Researcher: A phenylalanine near the end of the chain stands out at this site on ribosomal protein uL23 from Nitratidesulfovibrio vulgaris.

The target: MDYTQILVKPLVSEKATFVKEQAQQVVFFVNPRANKIEIKKAVEAAFKVKVTDVNVITKKPSDKVRQGRVVGRISGCKKAYVTLAPGEKIEFFEGV

The starting minibinder, two helices joined by a loop: SSDDEDEQLDLLERLIERFYRTAKEELESGDGDEDEATIAANIAWLREQLERVRAEKAARRNS

The predicted pose of the binder on its target:
């Protein structure tokens, strides 16, 4: 699986920013078919950082409800919490 | 080696392009968990990152 098919998008939110600053972690939404080894390799190759750990959480698909009606579906996703080695950082999240 | 750095920048560019495309699709469909303002801010930030990567690639080609 190509690395651009493994990493789907970064999770950039107030909680994700806090986790990065405190725990040397970055969070990605990833392809549900991707395993921890593939995720580690993709992050290390794309950002030139060393990854010490990957933890994954899967969110199941659910219904989108508006005004008490099902109007569609919210796709499931897989989140990967990627722990960077001490002193590593990803400039991608530094802002400009 | 410089070849490895060029390959890394190509990968990073393709990755940011994918992130940008995903965020735009999410905004248009309303399919994500995040609100519209957050998605729009991510799109703007991703565009800036893509421009940075493309400029770095161009600078390496000229050096």
């Amino acid at each position: 699986m190509d690395y651009t098919q493994i990493l789907v998008k970064p999770l950039v939110s107030e909680k994700a920013t806090f986790v990065k600053e405190q725990a040397q972690q970055v969070v990605f939404f990833v392809n549900p078919r991707a395993n921890k080894i593939e995720i580690k390799k993709a992050v290390e190759a794309a950002f030139k950082v060393k990854v010490t750990d990957v933890n994954v959480i899967t969110k199941k698909p659910s219904d989108k409800v508006r005004q008490g009606r099902v109007v569609g579906r919210i796709s499931g996703c897989k989140k990967a919490y990627v722990t960077l080695a001490p002193g590593e950082k990803i400039e991608f999240f530094e802002g400009v | 080696s410089s070849d490895d750095e060029d390959e890394q920048l190509d990968l990073l560019e393709r990755l940011i392009e994918r992130f940008y495309r995903t965020a735009k699709e999410e905004l248009e469909s309303g399919d994500g968990d995040e609100d519209e303002a957050t998605i729009a801010a991510n799109i703007a930030w991703l565009r800036e990152q893509l421009e940075r990567v493309r400029a770095e690639k161009a600078a390496r080609r000229n050096s």

Modeller: That is the target's Phe92, which both binder helices touch. Every structure here, and every gain, loss or tie, is a computed estimate, with nothing measured.

Researcher: Should serine in place of the binder's Ala23, with glutamate in place of Asp31, be avoided? Ala23, in helix 1, has no steady contact; Asp31, in the loop, grazes the target's Lys64, Arg73 and Ser75.

Modeller: Yes, predicted binding drops. No reliable pose emerges, so neither edit can be singled out.

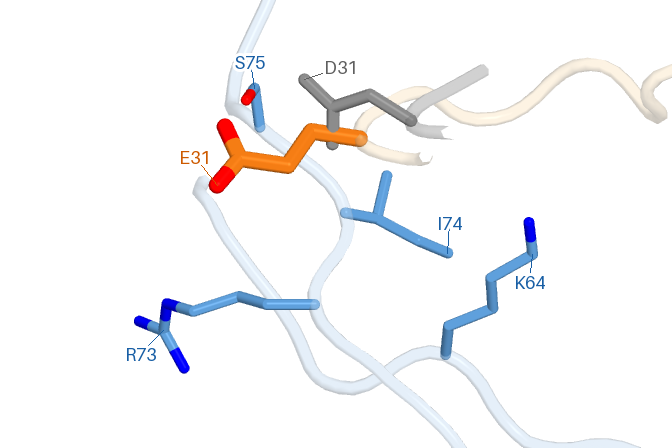
Glutamate in place of Asp31 near Lys64, Arg73 and Ser75, with the old side chain gray, the new orange and the target blue. These views use one predicted model apiece and draw its polar contacts as dashes; the text follows the consensus of the predictions, so the two can differ.

Researcher: Arg18, in helix 1, hydrogen-bonds to the backbone of the target's Thr4. What's the likely effect of isoleucine in its place?

Modeller: Likely a loss in binding, with the pose left uncertain. Isoleucine's side chain cannot donate that bond, which may be why.

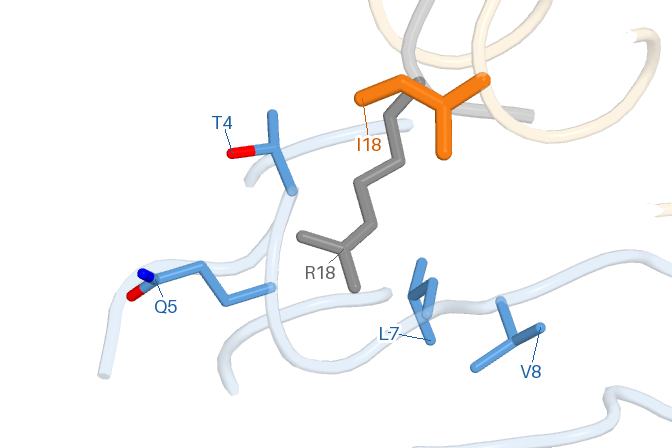
Isoleucine in place of Arg18, near the target's Thr4 and Gln5.

Researcher: Histidine in place of that same Arg18: keep or toss?

Modeller: Toss; predicted binding worsens, again without a dependable pose. Histidine can donate a bond but perhaps lacks arginine's reach.

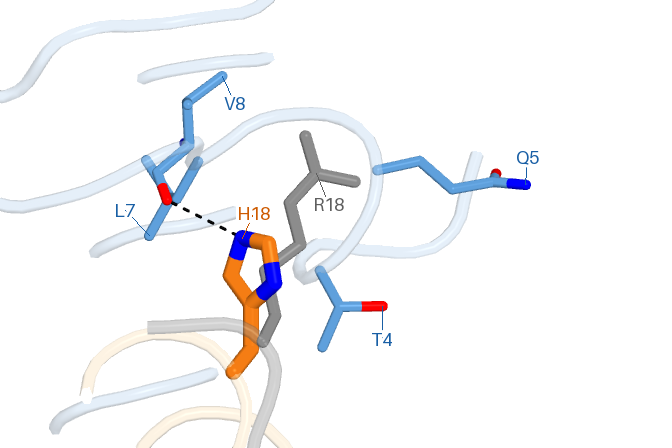
Histidine in place of Arg18, near the target's Thr4 and Gln5.

Researcher: Phe19, in helix 1, rests on the target's Leu7, Val8, Lys9, Pro10 and Phe28; Asn42, in helix 2, brushes its Val12. With valine in place of Phe19 and leucine in place of Asn42, is binding stronger or weaker?

Modeller: Weaker, as modelled, and no convincing pose forms. Valine may underfill that broad patch, though the edits aren't separated.

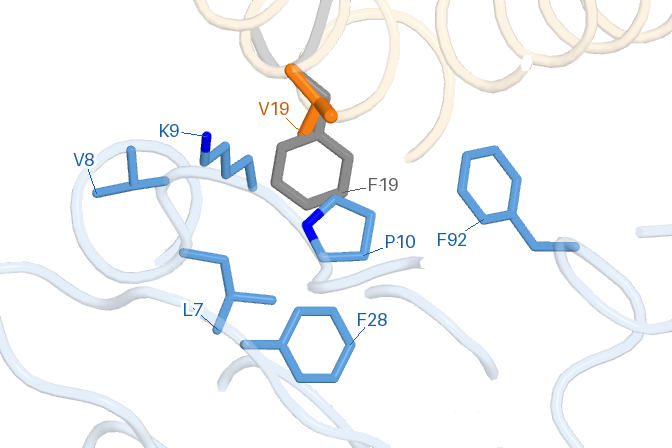
Valine in place of Phe19, facing the target's Leu7, Pro10 and Phe28.

Researcher: True or false: with tryptophan in place of Phe19 on that patch, the binder no longer binds as well as the running best.

Modeller: False; it is predicted to bind better and becomes the running best. Trp19 covers the target's Val8, Lys9, Pro10 and Phe28 and hydrogen-bonds to the backbone of Leu7 and Val8. A broader ring with an NH donor probably suits this greasy surface edged with backbone carbonyls.

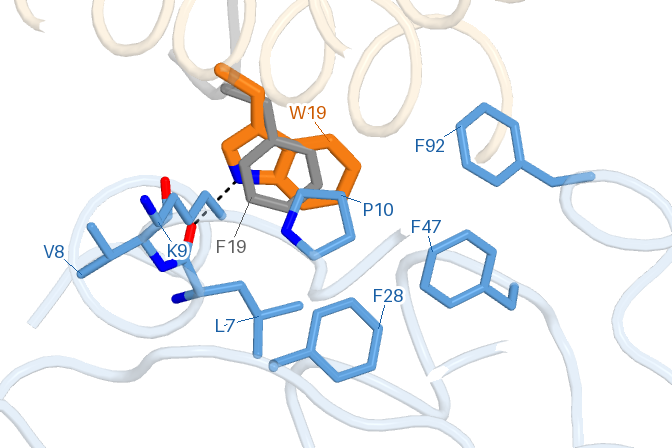
Tryptophan in place of Phe19, among the target's Leu7, Val8, Pro10 and Phe28.

Researcher: What would you anticipate from alanine in place of Asp3 and glutamine in place of Asn42? Asp3, early in helix 1, has no lasting contact; Asn42 now leans on the target's Val12.

Modeller: Essentially no predicted change, so neither is carried forward. Ala3 makes no steady contact and Gln42 only skims Val12, suggesting both are peripheral.

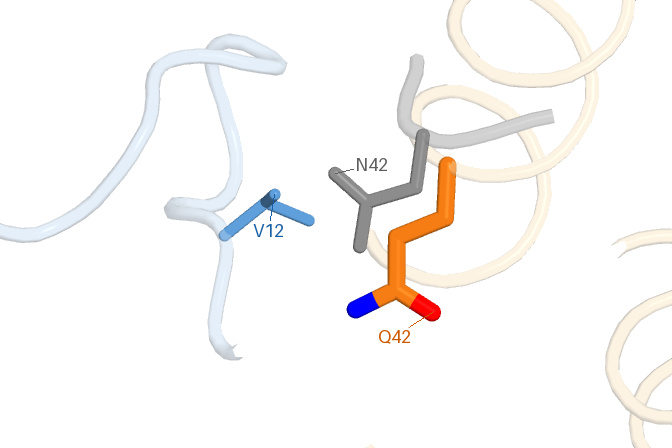
Glutamine in place of Asn42, beside the target's Val12.

Researcher: Trp45, in helix 2, lies against the target's Val12, Phe92 and Phe93. Should phenylalanine in its place be avoided?

Modeller: No, it boosts predicted binding and joins the running best. Phe45 meets the target's Phe92 and Val96, and the binder's Leu46 gains contact with Phe92. The smaller ring may let the helix settle better.

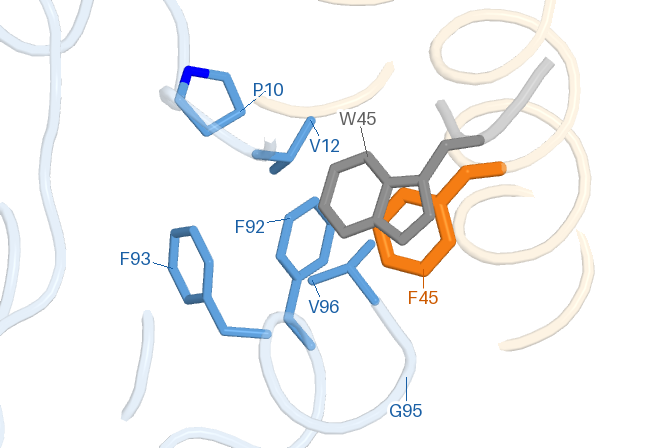
Phenylalanine in place of Trp45, near the target's Val12, Phe92 and Val96.

Researcher: What's the likely effect of phenylalanine in place of Ile16 and glutamate in place of Asp33? Ile16, in helix 1, touches the target's Phe92; Asp33, in the loop, currently holds nothing steadily.

Modeller: Likely a loss in binding, so both are dropped. Glu33 forms a salt bridge with the target's Lys59. Phe16 still touches Phe92, but the binder's Trp19, Phe45 and Leu46 all lose it. Crowding by the new ring is plausible, though unproven.

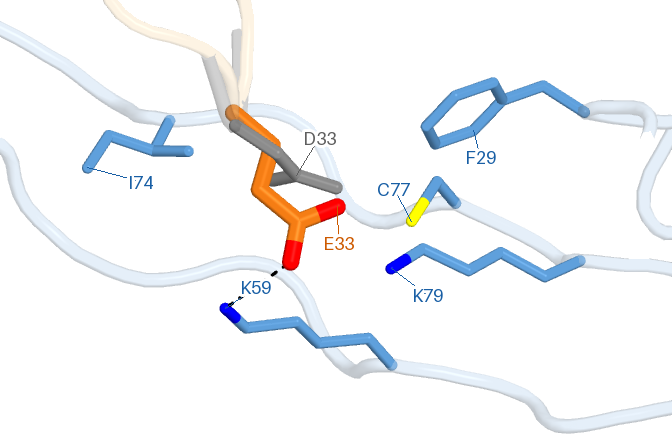
Glutamate in place of Asp33 near the target's Phe29 and Lys59, with the old binder laid onto the new pose.

Researcher: Gln8, in helix 1, hydrogen-bonds to the backbone of the target's Ala46 and lies along Ala46 and Lys48. Arginine in its place: keep or toss?

Modeller: Either; predicted binding is unaffected, and Gln8 stays. Arginine keeps those contacts and adds the target's Phe47, so both seem to serve as long donors.

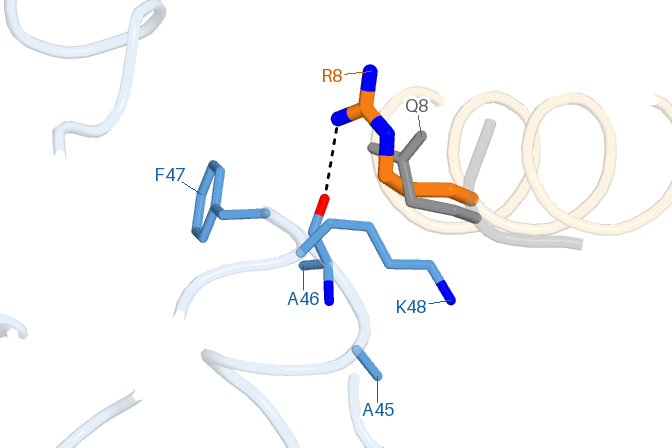
Arginine in place of Gln8, beside the target's Ala46, Phe47 and Lys48.

Researcher: Leu15, in helix 1, sits on the target's Thr4 and Leu7. Stronger or weaker with phenylalanine in its place?

Modeller: Weaker, by prediction. Phe15 adds the target's Tyr3 and Ala46, but the binder's Phe45 loses the target's Val96. The rigid ring may shift the binder despite touching more.

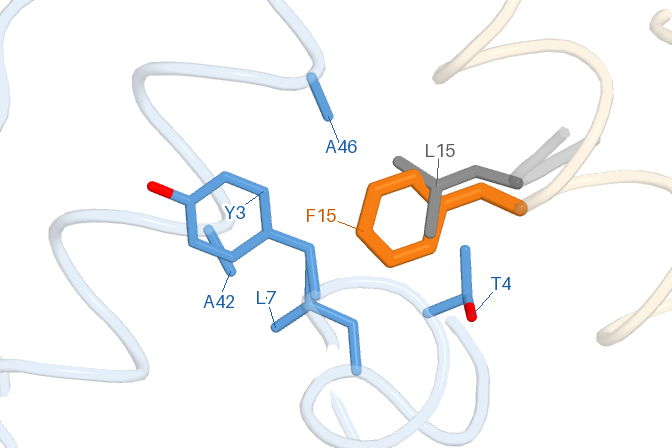
Phenylalanine in place of Leu15, among the target's Tyr3, Thr4, Leu7 and Ala46.

Researcher: True or false: with asparagine in place of Ala23, which has no steady contact, the binder falls behind the running best.

Modeller: False; modelled binding improves, and the edit is kept. Asn23 only grazes the target's Lys9. Elsewhere, the binder's Leu15, Trp19 and Asp33 gain the target's Ala46, Leu7 and Phe29 respectively, while Trp19 loses its bond to Val8. The effect may be indirect; the contacts don't settle it.

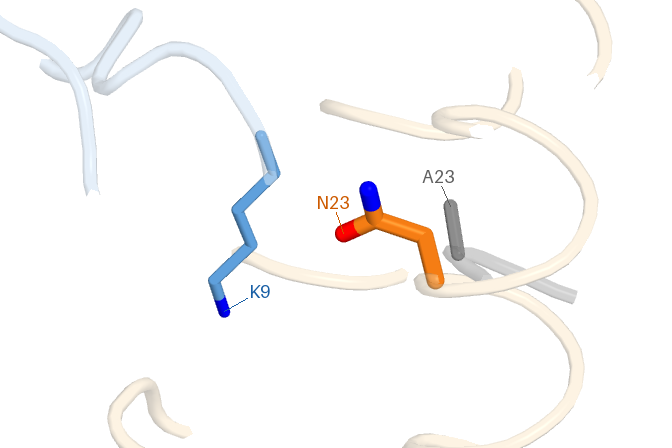
Asparagine in place of Ala23, near the target's Lys9.

Researcher: What would you anticipate from methionine in place of both Leu15 and Phe45? Leu15 touches the target's Thr4, Leu7 and Ala46; Phe45 touches its Val12, Phe92 and Val96.

Modeller: A large predicted decline, so both go. Met15 adds the target's Tyr3, while Met45 loses Val96. Giving up a flat ring against Phe92 may be costly, but this round can't divide the blame.

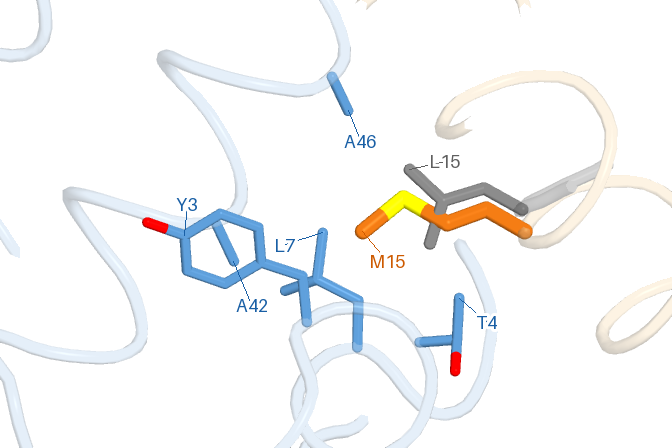
Methionine in place of Leu15, near the target's Tyr3, Thr4 and Leu7.

Researcher: Should methionine in place of Asp31, now without a steady partner, be avoided?

Modeller: Not necessarily; it's predicted to be neutral, and Asp31 stays. Met31 just brushes the target's Ser75, probably too little to matter.

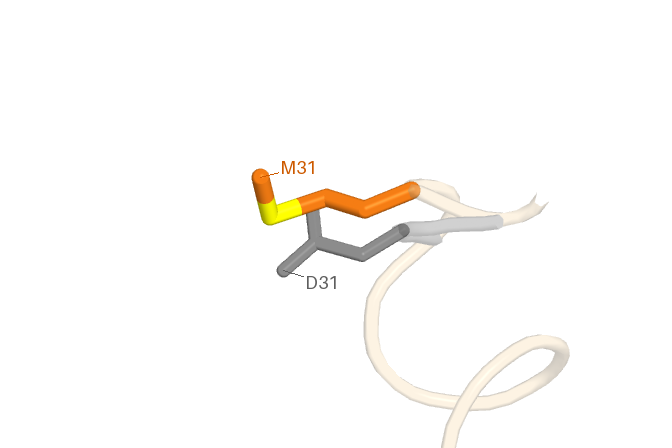
Methionine in place of Asp31, with no target residue close enough to draw.

Researcher: What's the likely effect of arginine in place of Gln8 together with glutamate in place of Asp33? Gln8 still holds the target's Ala46 and Lys48, and Asp33 rests on its Phe29.

Modeller: Likely a gain in binding, and both enter the running best. Arg8 again adds the target's Phe47. Glu33 lies against its Phe29 and Cys77 and forms a salt bridge with Lys59, while the binder's Asp31 gains a backbone hydrogen bond with the target's Ser75. Arginine alone was neutral earlier, which hints at glutamate's longer reach, but neither edit is isolated on this design.

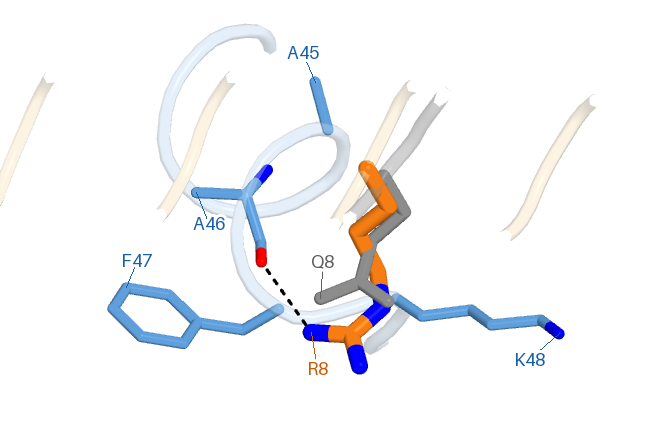
Arginine in place of Gln8, alongside the target's Ala46, Phe47 and Lys48.

Researcher: Gln49, in helix 2, leans on the target's Phe92. Asparagine in its place: keep or toss?

Modeller: Toss; predicted binding worsens. Asn49 still touches Phe92, but the binder's Arg8 loses the target's Phe47, and Asp31 loses its backbone bond to Ser75. The shorter side chain may seat the binder differently.

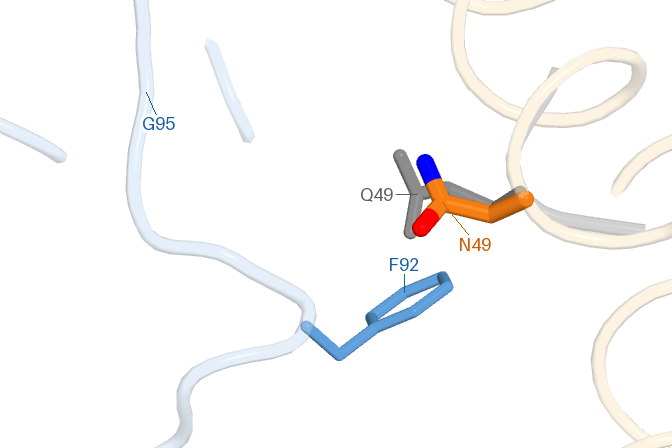
Asparagine in place of Gln49, near the target's Phe92 and Gly95.

Researcher: Neither Asp10, in helix 1, nor Ala41, in helix 2, steadily touches the target. Stronger or weaker with alanine in place of Asp10 and methionine in place of Ala41?

Modeller: Weaker in the predictions, so both are discarded. Neither new residue makes steady contact, leaving the loss unexplained.

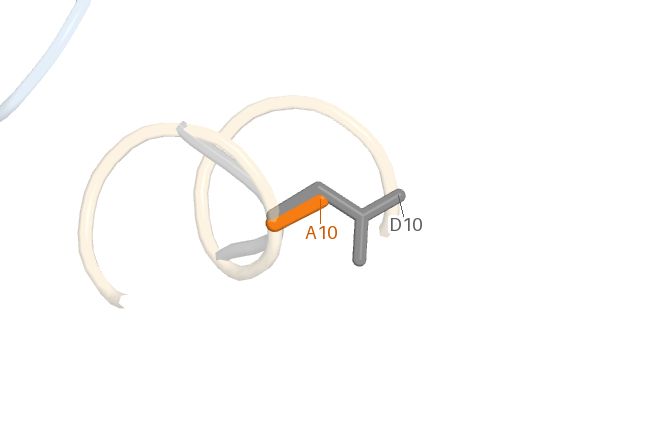
Alanine in place of Asp10, with no target residue close enough to draw.

Researcher: True or false: with methionine alone in place of Leu15, which sits on the target's Thr4 and Leu7, the binder no longer binds as well.

Modeller: False; it is expected to bind about as well, and Leu15 stays. Met15 adds the target's Tyr3 and Ala46, perhaps flexing where phenylalanine cannot. That points to Met45 in the earlier large decline, though the design has changed since.

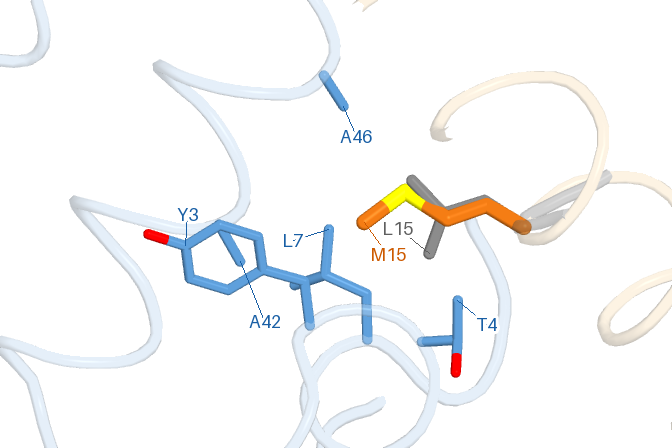
Methionine in place of Leu15, among the target's Tyr3, Thr4, Leu7 and Ala46.

Researcher: Which design is best overall?

Modeller: The one carrying Arg8, Trp19, Asn23, Glu33 and Phe45. Its modelled interface is confident, and it is predicted to bind far better than the start.

Its sequence: SSDDEDERLDLLERLIERWYRTNKEELESGDGEEDEATIAANIAFLREQLERVRAEKAARRNS

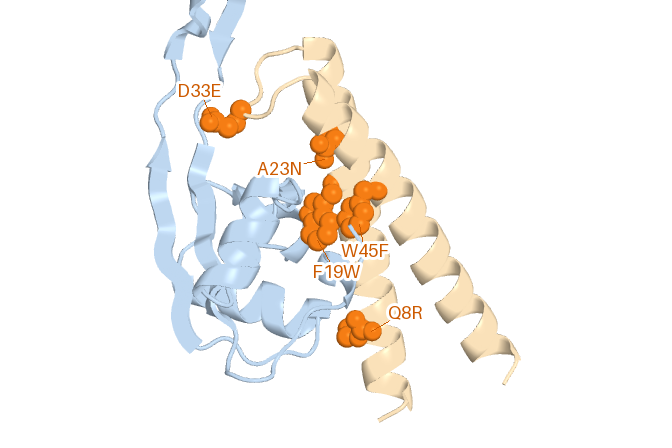
The whole final complex, target pale blue and binder pale orange, with side chains that differ from the start as orange spheres.

Researcher: What does this target want from a binder?

Modeller: The predictions favor surrounding the target's Phe92 with the binder's Ile16, Trp19, Phe45, Leu46 and Gln49. Position 19 suits a large ring that also donates a hydrogen bond to the target's backbone, and position 45 a smaller ring. Position 15 takes leucine or methionine, position 8 a long donor, and position 23 prefers asparagine to alanine. At the edge, the binder's Glu26 and Glu34 pair with the target's Lys9, and Glu33 with Lys59.

They disfavor phenylalanine at 15, isoleucine or histidine at 18, and asparagine at 49. Phenylalanine at 16, valine at 19 and methionine at 45 are also suspect, though each appears only alongside another edit.